Client: My target is dynein light chain: MCDRKAVIKNADMSEEMQQEMQQDSVECATQALEKYNIEKDIAAHIKKEFDKKYNPTWHCIVGRNFGSYVTHETKHFIYFYLGQVAILLFKSG

My starting minibinder is: PKRVKARVIYDDGEYIVSLHELRRGKSLFAISDSREDLEEILKQMKRAAEEIVGEEVELEVEEEHQ

Predicted complex (target, then binder):
């Protein structure tokens, strides 16, 4: 039994949808971590769920110690930790 | 030159760098665990912002610690 703490490091989401999208991000990631052990499978799950609910095209990176440099669509971005796992989720394209 | 805010947050060993709401619905984001990389990241973001905005950009860097 693992109670993973969510810590939002940076979010750029619309005011109207900020609570819903942030909650969905954390909930979706929590479910993915319970189901999958491999970071790419976790990332694929989250990306697919966001493409379905919020339209393509989302990108997701899951890891513990990674650098990043991305251009993203304004108001469609979140970077957060769930326990020791970092999750970068954003729309681009 | 157009002034653009560059937000730099240091939190638990990470530098988080973002430029929000540039133009055409675009924003820039980077993370690094190296202060030494920060200067290069900011130079790259200035150039990318100039391409997105279409004119010379001056970054106003705002550092925050968590």
């Amino acid at each position: 039994m693992c109670d993973r703490k969510a810590v939002i490091k940076n979010a750029d989401m619309s005011e109207e949808m900020q609570q819903e999208m942030q909650q969905d991000s954390v909930e979706c990631a929590t479910q993915a971590l319970e189901k999958y052990n491999i970071e790419k499978d976790i990332a694929a799950h989250i990306k697919k769920e966001f493409d379905k609910k919020y339209n393509p095209t989302w990108h997701c990176i899951v890891g513990r110690n990674f650098g990043s440099y991305v251009t993203h669509e304004t108001k469609h971005f979140i970077y957060f930790y769930l326990g020791q796992v970092a999750i970068l989720l954003f729309k681009s394209g | 030159p157009k002034r653009v805010k560059a937000r730099v947050i240091y939190d638990d060993g990470e530098y988080i760098v973002s430029l929000h709401e540039l133009r055409r619905g675009k924003s820039l984001f980077a993370i690094s665990d190296s202060r030494e990389d920060l200067e290069e990241i900011l130079k790259q973001m200035k150039r990318a912002a100039e391409e997105i905005v279409g004119e010379e950009v001056e970054l106003e860097v705002e550092e925050e610690h968590q």

How does it sit?

Consultant: All structures and binding outcomes here come from computer prediction, not measurement. The binder's third strand pairs with the target's strand through backbone hydrogen bonds to S68, V70 and H72. Binder F29 nestles among target N10, V70, F77, Y79 and L88. The binder's first two strands reach target K9, N10, Y79 and Y81, and its helix leans on Y69.

Client: Binder E21, in a loop, touches target T74 and forms a salt bridge with K75. If we introduce E21D, should we expect improvement?

Consultant: Yes, improvement is expected, and E21D enters the baseline. The shorter aspartate keeps T74 but loses the salt bridge, while binder H20 gains contact with T74. The loop may settle differently, though the contacts offer no clear explanation.

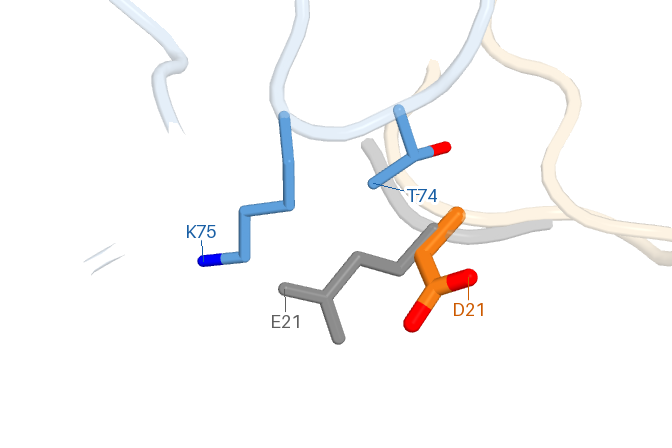
E21D beside target T74 and K75, with the old side chain gray, the new one orange and target residues blue. Only one of the repeated predictions is pictured each time, with dashes for its possible hydrogen bonds; only those that persist from model to model count as bonds in the text.

Client: Binder S32, on the third strand, has no lasting target contact. Would S32T beat the baseline?

Consultant: Probably not; they are predicted to be about even, so serine stays. Threonine makes no lasting contact either, so its extra methyl probably has little to act on.

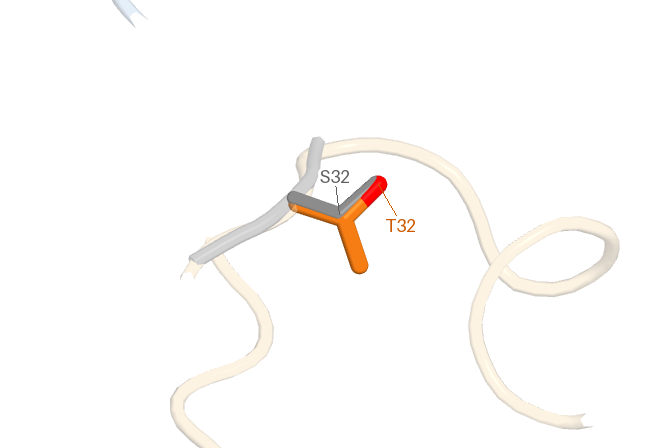
S32T, with no target residue near enough to draw.

Client: Binder E14 hydrogen-bonds to target Y79 and Y81, H20 meets D12 and T74, and L28 rests against T71. Describe how E14D, H20P and L28F together compare.

Consultant: That variant is predicted to bind more weakly and is dropped. D14 only grazes the tyrosines and P20 loses steady contact, while F28 still meets T71. Aspartate seems too short for those hydrogen bonds, but the mutations cannot be judged separately.

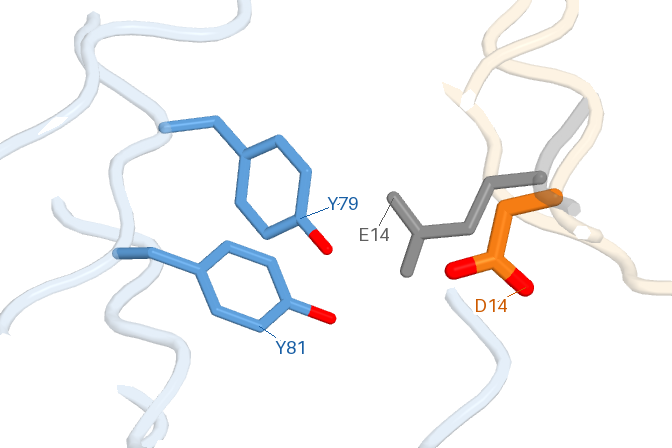
E14D with target Y79 and Y81.

Client: Binder A30, on the third strand, sits against target Y69. Does A30G favour or disfavour binding?

Consultant: It disfavours predicted binding, so alanine stays. Glycine hardly reaches S68 or Y69, and binder M45 loses its backbone hydrogen bond to Y69. Removing the methyl probably leaves that ring less supported.

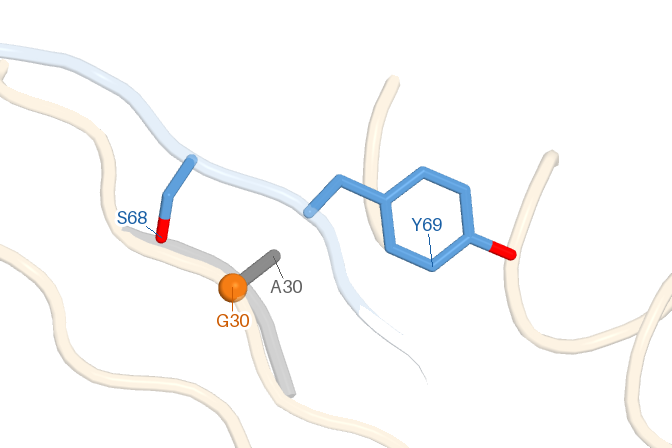
A30G with target S68 and Y69.

Client: Binder K26, early in that strand, lies against target T71. How does binding shift with K26Q?

Consultant: It shifts downward in the prediction, and lysine stays. Glutamine still touches T71, so the contacts don't explain it. The lost positive charge may matter.

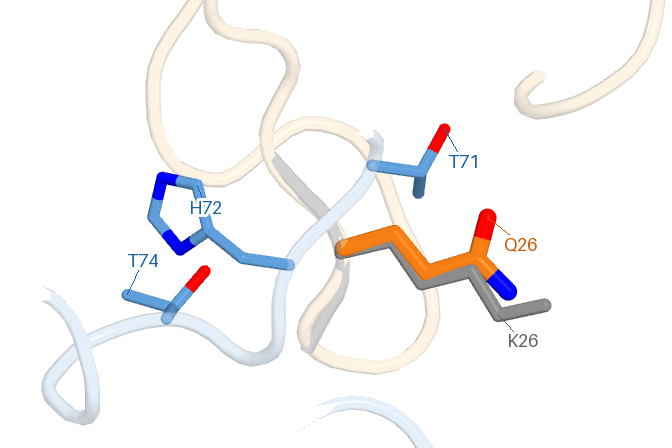
K26Q with target T71, H72 and T74.

Client: Binder D11, on the first strand, forms a salt bridge with target K9. What does D11Y do?

Consultant: It weakens predicted binding and is set aside. Tyrosine lies against K9, but a neutral ring probably cannot make up for the charge pair.

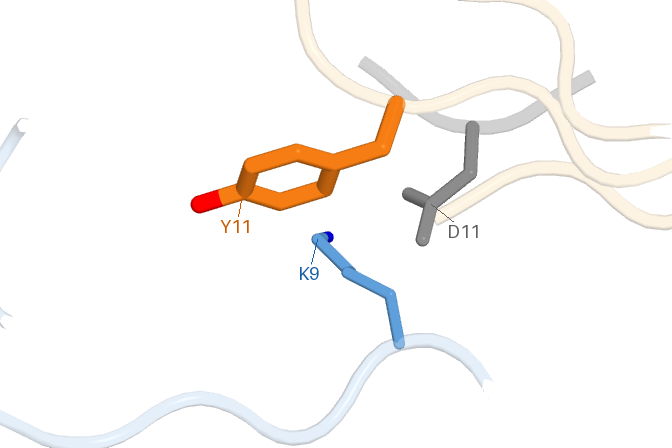
D11Y with target K9.

Client: Binder K26 touches target T71, I31 meets S68 and Y79, and M45 leans on Y69 from the helix. Should we expect improvement from K26D, I31E and M45F?

Consultant: No, expect a steep decline; the baseline stands. No reliable bound arrangement emerges, so there are no new contacts to read. Reversing a charge, putting an acid in a hydrophobic spot and adding a rigid ring could each contribute.

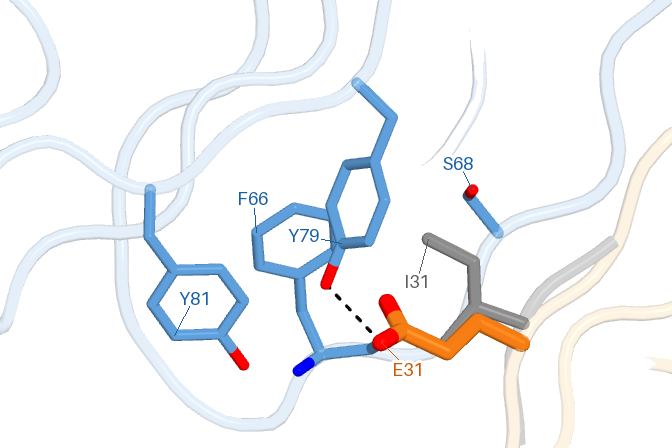
I31E with target F66, S68, Y79 and Y81.

Client: Binder I16, on the second strand, contacts target Y79. Would I16M beat the baseline?

Consultant: Most likely, yes, by a large predicted margin, so it joins E21D. Methionine keeps Y79 and also reaches K9. Its longer, flexible chain can probably span the aromatic ring and the lysine's hydrocarbon stem.

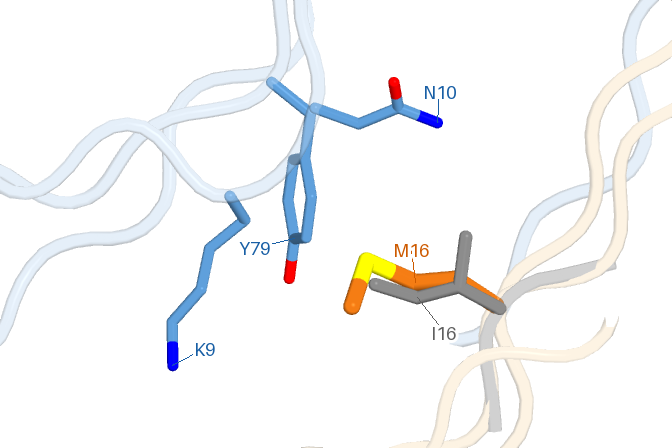
I16M with target K9, N10 and Y79.

Client: Binder A30 still rests against target Y69. Describe how A30G compares with this baseline.

Consultant: It is again predicted to bind more weakly and is not kept. Glycine only brushes the target, and two backbone hydrogen bonds go: binder I31 to S68 and binder M45 to Y69. Glycine's flexibility may loosen the strand.

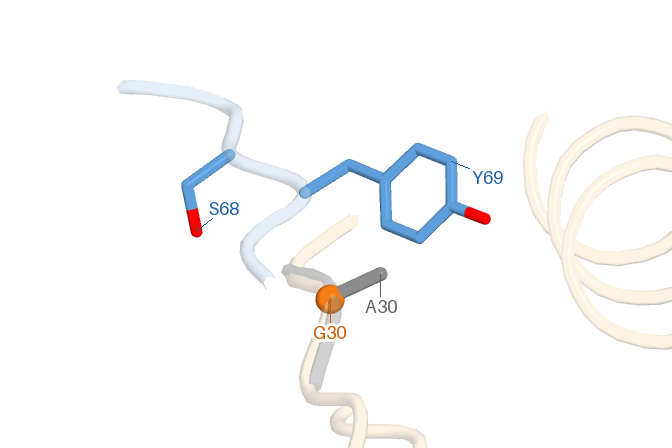
A30G with target S68 and Y69.

Client: Binder S18, on the second strand, just grazes target N10, while D21 touches T74 and A30 touches Y69. Do S18N, D21E and A30G together favour binding?

Consultant: They favour it in the prediction, and all three join M16 in the baseline, undoing E21D. N18 hydrogen-bonds to N10, E21 keeps T74, and G30 makes little contact. Binder E14 also gains F66, and K26 gains a backbone hydrogen bond to T74. The amide pairing plausibly helps, but this step isolates no mutation, and A30G alone was unfavourable.

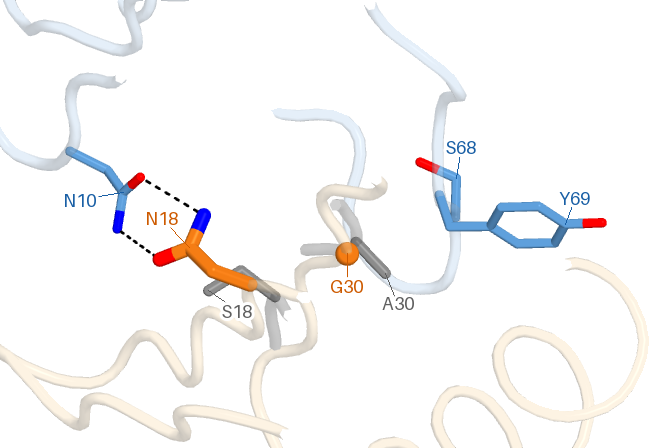
A30G and S18N with target N10, S68 and Y69.

Client: Now binder N18 bonds to target N10, M45 touches Y69, and I31 contacts F66 and Y79 while pairing with the backbone of G67 and S68. How does binding shift with N18S, I31V and M45L?

Consultant: Predicted binding shifts sharply downward, so none is kept. S18 still bonds to N10 and L45 still meets Y69. V31 retains its aromatic neighbours but loses the G67 bond, and the binder's E14–F66 and K26–T74 links disappear. Several small losses may add up.

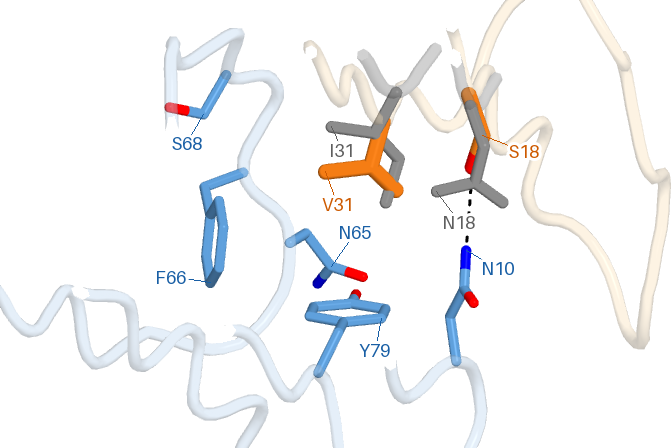
I31V and N18S with target N10, N65, F66, S68 and Y79.

Client: What does N18Q alone do, given that hydrogen bond to target N10?

Consultant: It weakens predicted binding, so asparagine stays. Glutamine bonds to both N10 and H72, but binder K26 loses its backbone bond to T74. The longer side chain may nudge the binder out of position, so an extra hydrogen bond need not be a gain.

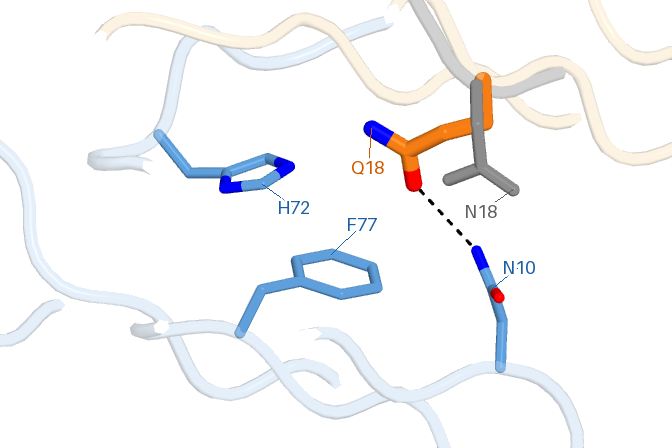
N18Q with target N10, H72 and F77.

Client: Binder M16 spans target K9 and Y79, L28 touches Y69 and T71, and F29 fills the pocket around V70, F77 and L88. Should we expect improvement from M16L, L28F and F29Y?

Consultant: No, expect a large decline, and the baseline holds. The prediction finds no dependable placement for the binder. Tyrosine's hydroxyl may suit that largely hydrophobic pocket poorly, though either companion mutation could be responsible.

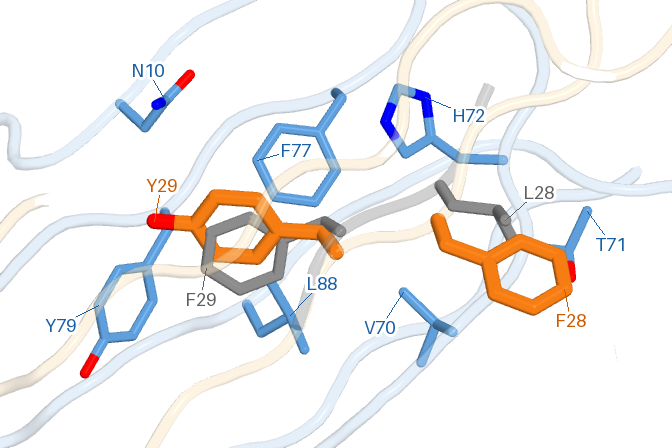
F29Y and L28F with target N10, V70, T71, H72, F77, Y79 and L88.

Client: Binder M16 contacts target K9 and Y79, while G30 skims S68 and Y69, and S32 skims F66 and G67. Would M16T, G30S and S32L beat the baseline?

Consultant: Probably not; the variant is predicted to fall short and is dropped. T16 keeps Y79 and bonds to N10 but loses K9. S30 bonds to the S68 backbone and touches Y69, while L32 finds no steady partner. Losing methionine's reach may outweigh the new bonds, though that is not isolated.

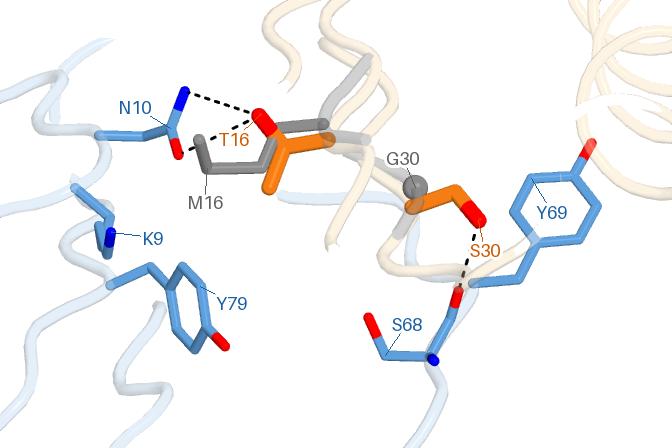
M16T and G30S with target K9, N10, S68, Y69 and Y79.

Client: Binder K26 touches target T71 and has a backbone hydrogen bond to T74. Describe how K26R compares.

Consultant: It is predicted to bind about as the baseline does, so lysine stays. Arginine preserves both contacts. Together with K26Q, this suggests the position prefers a long, positive side chain.

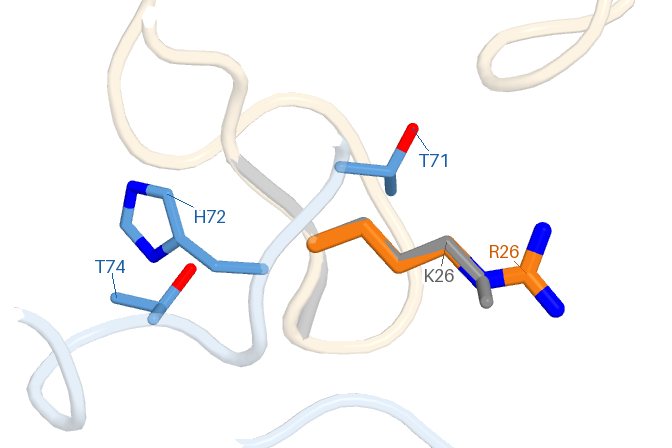
K26R with target T71, H72 and T74.

Client: Binder E14 engages target F66, Y79 and Y81, K26 meets T71 and T74, and I41 in the helix touches G67 and S68. Do E14V, K26E and I41A favour binding?

Consultant: They strongly disfavour predicted binding and are discarded. No trustworthy complex emerges. Valine cannot hydrogen-bond to the tyrosines, glutamate reverses a charge and alanine offers less surface; any of these might contribute.

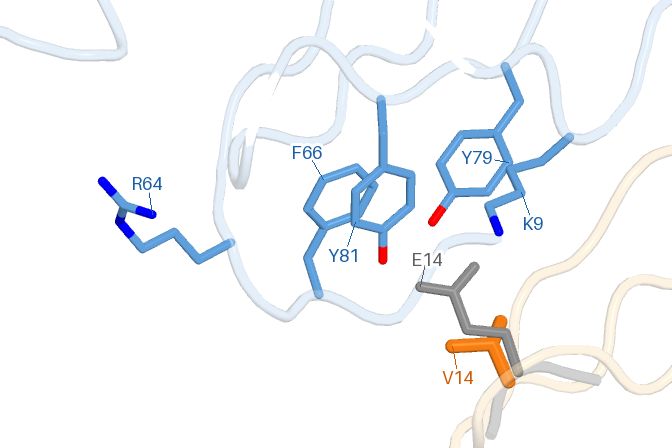
E14V with target K9, R64, F66, Y79 and Y81.

Client: Which design comes out best?

Consultant: The one carrying I16M, S18N and A30G, with E21 restored. It has a confidently modelled interface and is predicted to bind far better than the start: PKRVKARVIYDDGEYMVNLHELRRGKSLFGISDSREDLEEILKQMKRAAEEIVGEEVELEVEEEHQ

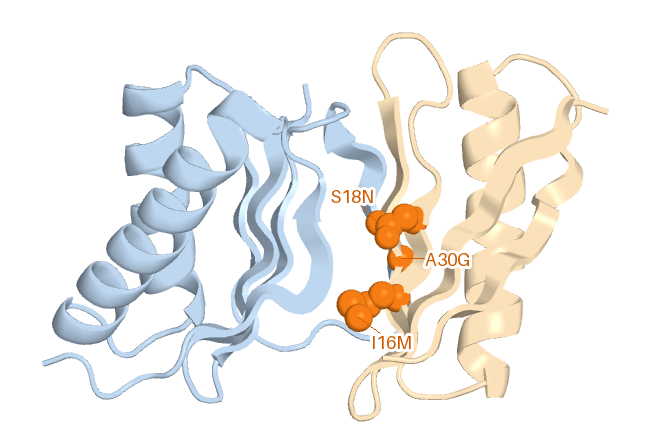
The final complex, with the target pale blue, the binder pale orange and side chains that differ from the start as orange spheres.

Client: What does this target want from a binder?

Consultant: The predictions favour a binder strand, positions 27 to 31, paired with the target backbone from G67 to H72. It carries phenylalanine at 29 for the hydrophobic pocket and isoleucine at 31 against target F66 and Y79, while helix residues such as M45 cover Y69.

Beside it, they favour methionine at binder 16 across target K9 and Y79, the clearest single gain. They also prefer aspartate at 11 for K9, asparagine over glutamine at 18 for N10, and lysine or arginine at 26. Glutamate at 14 reaches Y79 and Y81, and either acid can serve at 21.

They argue against removing the charge at binder 11 or 26, and against glycine at 30 as a lone mutation. Acids at 26 or 31, shorter side chains at 14 and tyrosine at 29 also look risky, although those appear only in combinations.